# Side-chain substitutions in a minibinder for RimM

The target was ribosome maturation factor RimM.

Target sequence: MYKNPGPGIAGWPLKSYLCGLMTNYNSIGKIVATFGVKGEVVLQHQLGKKTSLKGLESVFIEEKKDEMLPYFLEGARIKNDDELFLKFEGINTKEAAHKLMQKRVWLPQEEFEKYVSKSAPIMLLGYHIINEGTDLGEILEIIEQPHQLLCRIDLKGKEALIPVHEDFLLKIDKKKKQVHVELPEGLLDIYS

Starting minibinder: QNLKTPEQFFDMYINAGIAFERMLQRAKKSGDKKKIEEVIKDHEEKIKRLDRRFIESLKKRAAQ

Predicted structure:
Amino acid sequence: MYKNPGPGIAGWPLKSYLCGLMTNYNSIGKIVATFGVKGEVVLQHQLGKKTSLKGLESVFIEEKKDEMLPYFLEGARIKNDDELFLKFEGINTKEAAHKLMQKRVWLPQEEFEKYVSKSAPIMLLGYHIINEGTDLGEILEIIEQPHQLLCRIDLKGKEALIPVHEDFLLKIDKKKKQVHVELPEGLLDIYS
Amino acid sequence: QNLKTPEQFFDMYINAGIAFERMLQRAKKSGDKKKIEEVIKDHEEKIKRLDRRFIESLKKRAAQ
Repeated sequence: MYKNPGPGIAGWPLKSYLCGLMTNYNSIGKIVATFGVKGEVVLQHQLGKKTSLKGLESVFIEEKKDEMLPYFLEGARIKNDDELFLKFEGINTKEAAHKLMQKRVWLPQEEFEKYVSKSAPIMLLGYHIINEGTDLGEILEIIEQPHQLLCRIDLKGKEALIPVHEDFLLKIDKKKKQVHVELPEGLLDIYS
Repeated sequence: QNLKTPEQFFDMYINAGIAFERMLQRAKKSGDKKKIEEVIKDHEEKIKRLDRRFIESLKKRAAQ
């Protein structure tokens, strides 16, 4: 289960039934600006420099934590290496577009995989870190640094930032969605 | 062309339904009748768009 539903859903019988059926979702970025007067917005994304949204029909936009609304795309075009202009069906004015400011945009895992660059770090969201055969947990956030990635996991109820550096990386298994590492001795003890 | 599955549409309906219920409760708590009307209108518009796209998807699957 990639996405954890909000507290208000956790106690409902329907939520319990659907938790095993819910798809995993990945954030592809955040709406950071309006453009023009006809409803376009700017998405700052993490999909990679050669990103194309051609063929993508819809996204989810997070209204508030755990409140995801579907929006259909009328168009997407490249602004620069990490930004796109987007036009959503039904968002036709600058005022309507402004209501989308600072909201995160999400895709189901299957669609996310079609549009993310193979080398983009964000594709590892939802993967499990396997340290010498031991599953340390799911990657919940990726912080890109000049020479490494810091992968945030929940290790025994506490936040842990696991460095994924070429010196520690053994293998990325895309089929099993696992990042296999050999971490320096003692690193995990910091988070005990 | 990869058409959306019924399950993907159901995910959209479920997420929209949960989000709009919460928006409605917040609007009711505020006591502002304009906000309540706006939530209802926005919900109706979203569902109409979903229904249209779901029907279009059904027609495309029927033609394959």

All structures and binding effects described here were predicted by computer, and none was measured in a laboratory.

## I14Y

The substitution under evaluation was I14Y, and the resulting variant was predicted to bind about as tightly as the starting design, which remained the baseline. In the binder's first helix, I14 only grazed the target's L18. Tyrosine did the same, so its larger ring added no real contact.

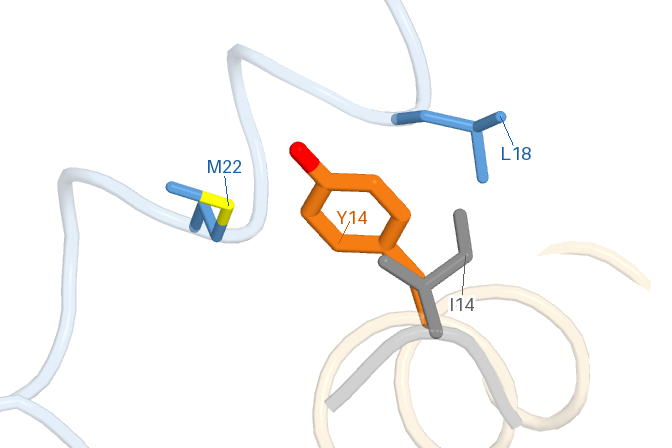
Binder substitution I14Y near target L18 and M22, with the old side chain in gray, the new one in orange and target residues in blue. Here and below, any dashes link polar atoms that lie close in one sampled model; only those that persist from model to model count as bonds in the text.

## D11A

The D11A variant showed essentially unchanged predicted binding and was not kept. Binder D11, on the first helix, brushed the target's T23, Y25 and F60, and alanine still skimmed the two aromatic residues. The carboxylate apparently contributed little here.

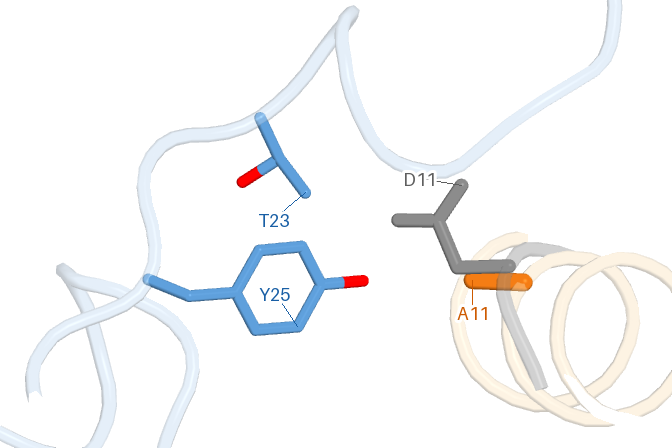
Binder substitution D11A beside target T23 and Y25.

## Q1K and R53N

Introducing Q1K and R53N brought a steep decline in predicted binding, and both were dropped. Binder Q1, in the opening loop, had no lasting contact with RimM, whereas R53 on the second helix lay against target F72 and formed a salt bridge with target E89. The variant could not be placed reliably on the target. Trading arginine for a short, neutral amide was the likelier cause, though neither substitution was tried alone.

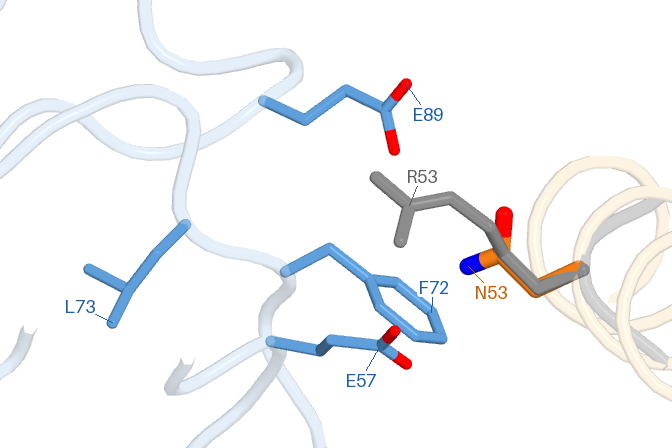
R53N overlaid on the baseline's pose, near target F72 and E89.

## A19N and R22K

With A19N and R22K under evaluation, the model gave a far looser binder than the baseline, which stayed in place. On the binder's first helix, A19 had nestled against target E67 and L69, and R22 against E67. No trustworthy bound structure emerged for the variant. A polar amide may have suited the leucine's surface poorly, but its effect could not be separated from the lysine's.

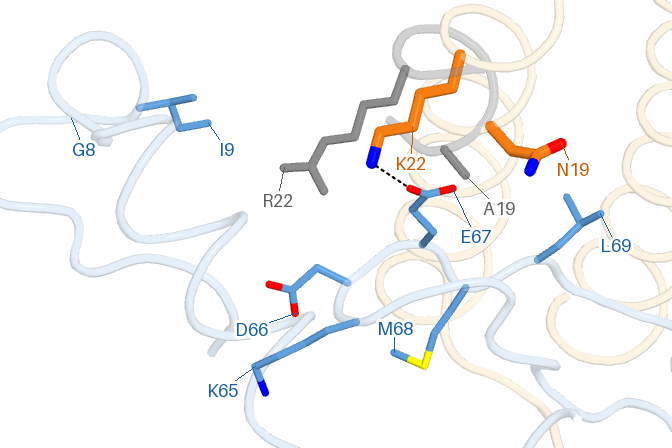
Binder substitutions A19N and R22K with target E67, M68 and L69.

## R26Y and L50W

The variant carrying R26Y and L50W showed greatly reduced predicted binding and was set aside. R26, on the binder's first helix, had formed a salt bridge with target E67 while resting against the like-charged K64. L50, on the second helix, had covered target P70 and F72. The variant's position on RimM was uncertain, leaving the lost charge and the tryptophan's bulk both as possible explanations.

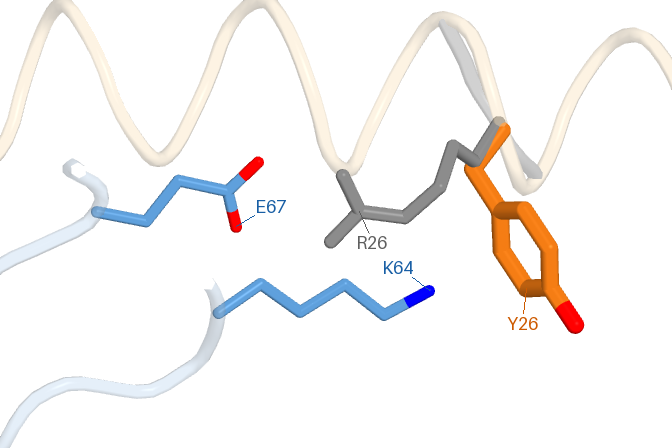
R26Y superimposed on the baseline's pose, beside target K64 and E67.

## F10A and R53H

Introducing F10A and R53H gave an improvement in predicted binding, and this variant became the baseline. Neither residue at binder position 10, in the first helix, held a steady contact with RimM. H53 kept arginine's contact with target F72, lay against target E89 and replaced the salt bridge to it with a hydrogen bond. Binder M23 also came to rest on target L69. A compact, polar ring plausibly suited a site both aromatic and acidic, although F10A may have helped indirectly.

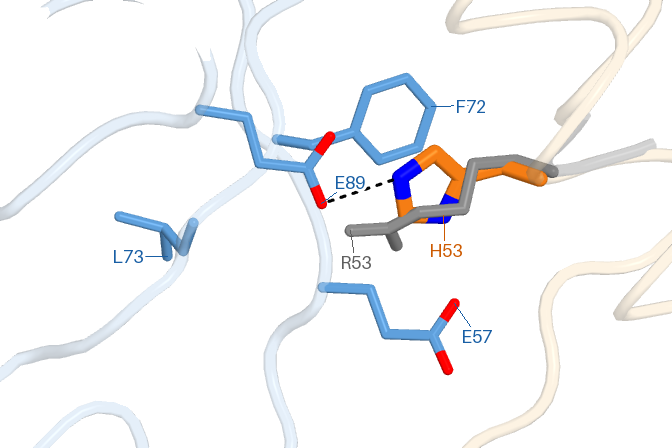
Binder substitution R53H among target E57, F72, L73 and E89.

## K46R

K46R was evaluated alone, and the result was a much tighter predicted binder that took over as the baseline. On the binder's second helix, K46 had touched target P70 and hydrogen-bonded to its backbone. Arginine preserved both interactions and spread onto target L69 and Y71. Its broad, flat guanidinium group probably covered this strand better, outweighing the loss of binder F20's contact with L69 and binder R49's salt bridge to target E89.

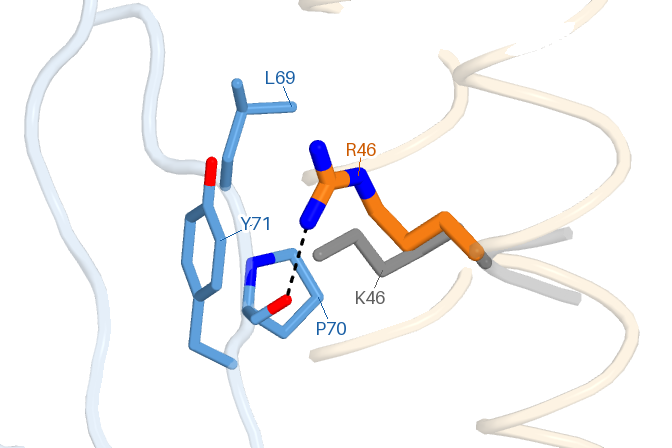
Binder substitution K46R against target L69, P70 and Y71.

## K4L and D11E

The variant with K4L and D11E showed about the same computed binding, so the baseline stood. In the binder's opening loop, leucine kept K4's contact with target E57 but gave up a hydrogen bond to S58 and a salt bridge with E111. Binder E11 retained the hydrogen bond that D11 now made to target Y25, and added packing against Y25 and F60. The changes may have cancelled out, or each may have mattered little.

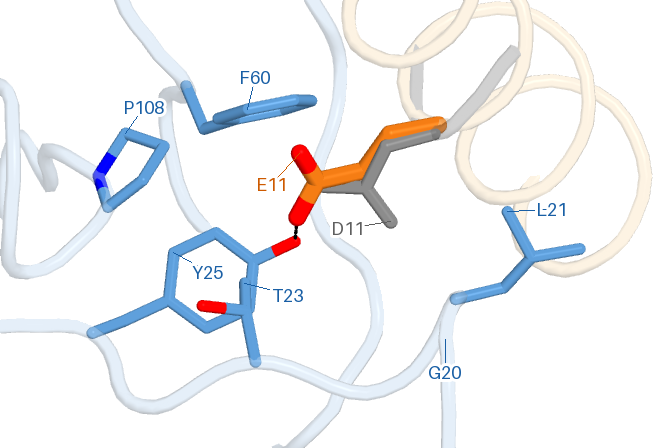
Binder substitution D11E near target L21, Y25 and F60.

## N15F and H53K

Putting in N15F and H53K produced no real shift in predicted binding, and neither was retained. N15, on the binder's first helix, had hydrogen-bonded to target Y25 and touched F60 and M68. Phenylalanine lost that bond but contacted all of those residues, plus target L21 and M22. Binder K53 stayed on target F72 and formed a salt bridge with E89, as binder R49 did again. These extra contacts brought no evident net benefit.

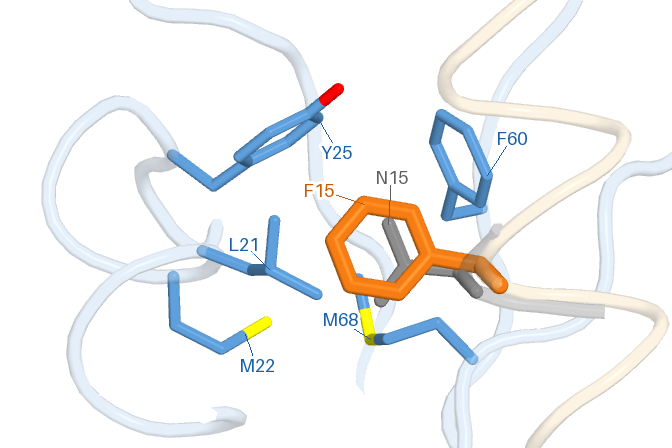
Binder substitution N15F among target L21, M22, Y25, F60 and M68.

## R22H and R26V

The pair evaluated was R22H and R26V, and it was predicted to bind far more loosely than the baseline, which was kept. Binder H22 remained against target E67 and added a hydrogen bond to it. The short V26, however, lost touch with RimM, giving up arginine's contact with target K64 and salt bridge to E67. That loss seemed the more likely source of the damage.

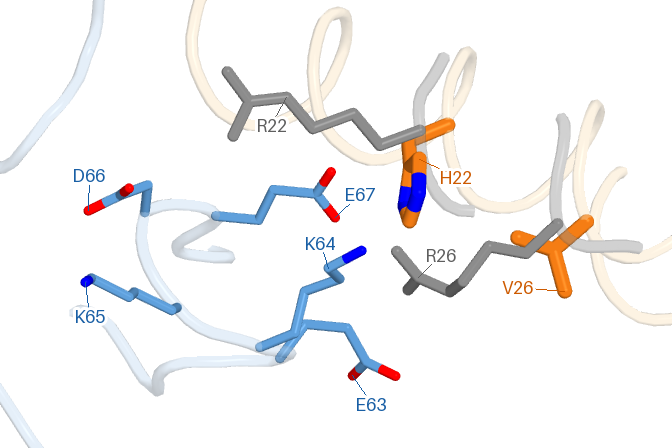
Binder substitutions R22H and R26V near target E63, K64 and E67.

## R26Y and L50M

The variant combining R26Y and L50M showed sharply reduced modelled binding and was discarded. It had no dependable placement, so the fate of binder L50's contacts with target P70 and F72 was unclear. Methionine was a much milder replacement than tryptophan, yet the outcome was similar. This pointed toward the shared R26Y, which removed the charge paired with target E67.

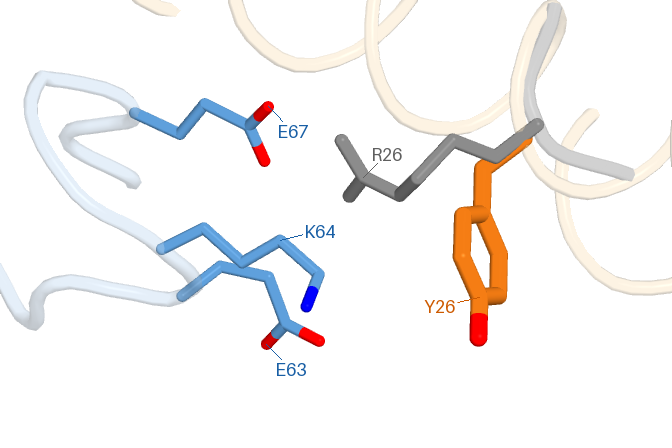
R26Y laid onto the baseline's pose, with target E63, K64 and E67.

## A19F and R46V

Introducing A19F and R46V led to a large decline in predicted binding, and the baseline held. Binder F19 touched target E67 and L69, as alanine had. V46 reached only L69, losing target Y71 and P70 along with the backbone hydrogen bond, which a valine side chain could not supply. Elsewhere, binder F20 and R22 gained interactions while D11, N15 and M23 lost some. Removing arginine was probably costly, though crowding at position 19 could have contributed.

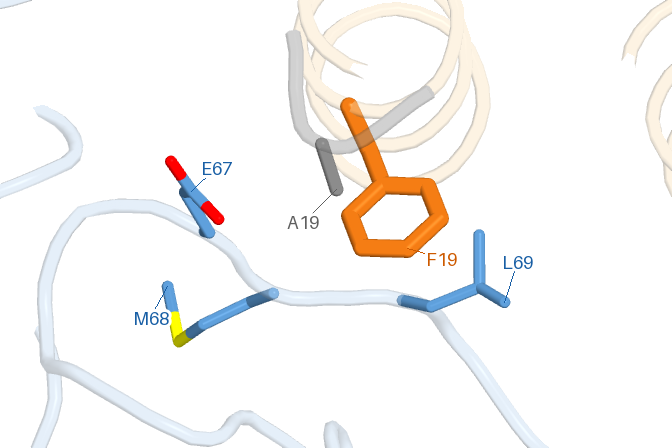
Binder substitution A19F against target E67, M68 and L69.

## K4L and L50I

When K4L and L50I were evaluated, the resulting binder was predicted to be about as tight as the baseline and did not replace it. Binder I50 covered target P70 and F72 as leucine had, consistent with their similar size and hydrophobicity. Binder L4 again forfeited the polar links to target S58 and E111. Binder Q8 picked up a hydrogen bond to E111, perhaps compensating, while D11 lost its bond to target Y25.

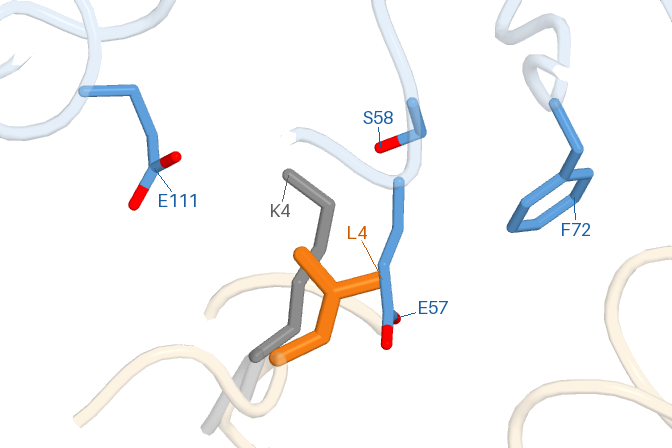
Binder substitution K4L near target E57, S58 and E111.

## E7R and R46H

The variant with E7R and R46H showed reduced predicted binding and was not carried forward. On the binder's first helix, E7 had no stable partner, whereas R7 touched target L21 and hydrogen-bonded to its backbone. Binder H46 kept target L69, Y71 and the bond to the P70 backbone, but no longer packed against the proline. Binder F20 regained L69, and D11 lost its bond to target Y25. Poorer coverage of P70 may have outweighed the gains.

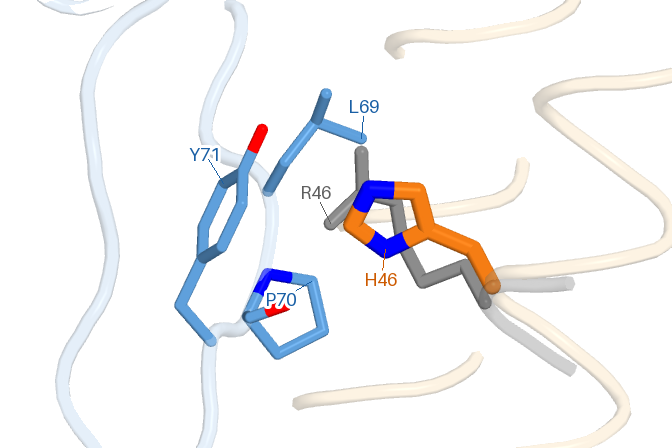
Binder substitution R46H beside target L69, P70 and Y71.

## N2E

Introducing N2E gave no appreciable shift in computed binding, leaving the baseline as it was. N2, in the binder's opening loop, had hydrogen-bonded to target Y115, while glutamate found no consistent partner. That bond therefore appeared dispensable.

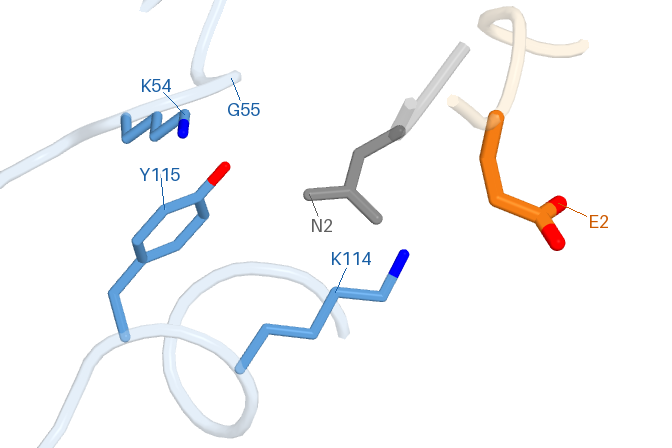
Binder substitution N2E near target K54, K114 and Y115.

## D11R and R22G

The substitutions under evaluation were D11R and R22G, and they yielded a tighter predicted binder, which became the baseline. Binder D11 had offered just a hydrogen bond to target Y25. R11 stretched across target L21, Y25, F60 and P108, hydrogen-bonded to the L21 backbone and formed a salt bridge with E110. Binder G22 kept only a glancing contact with target E67, where arginine had packed. The length and positive charge of R11 offered the likeliest explanation, although no variant isolated it.

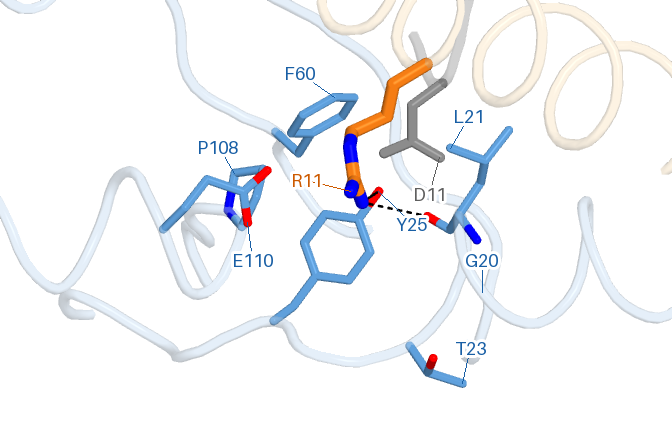
Binder substitution D11R among target L21, Y25, F60, P108 and E110.

## F10A, D11R, R22G, K46R and R53H together

The best design overall carried these five substitutions. It was predicted to bind far better than the start, with a confidently modelled interface.

Its sequence: QNLKTPEQFARMYINAGIAFEGMLQRAKKSGDKKKIEEVIKDHEERIKRLDRHFIESLKKRAAQ

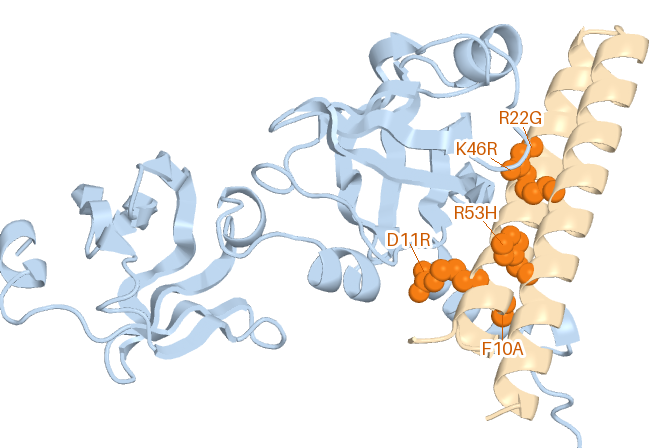
The whole complex, with RimM in pale blue, the binder in pale orange and side chains that differed from the start as orange spheres.

## What RimM wanted from a binder

The predictions favored close coverage of the target strand from E67 to F72. The clearest evidence was for arginine at binder position 46, spanning target L69 to Y71 and bonding to the backbone. Binder M12, A16, A19, M23 and L50 supplied nonpolar packing along the same strand, and isoleucine appeared acceptable at position 50.

Around that core, the favored side chains combined packing with a polar link to a target glutamate: binder R11 with E110, R26 with E67, and H53 with E89, where lysine also seemed tolerated. These preferences were inferred from paired substitutions. Binder positions 2, 4 and 14 accepted the changes tried, and positions 10 and 22 did not need large side chains.

The predictions argued against replacing binder R26 or R46 and, less certainly, against enlarging A19 or putting asparagine at position 53. Extra aromatic bulk at positions 14 and 15 brought no evident gain in predicted binding.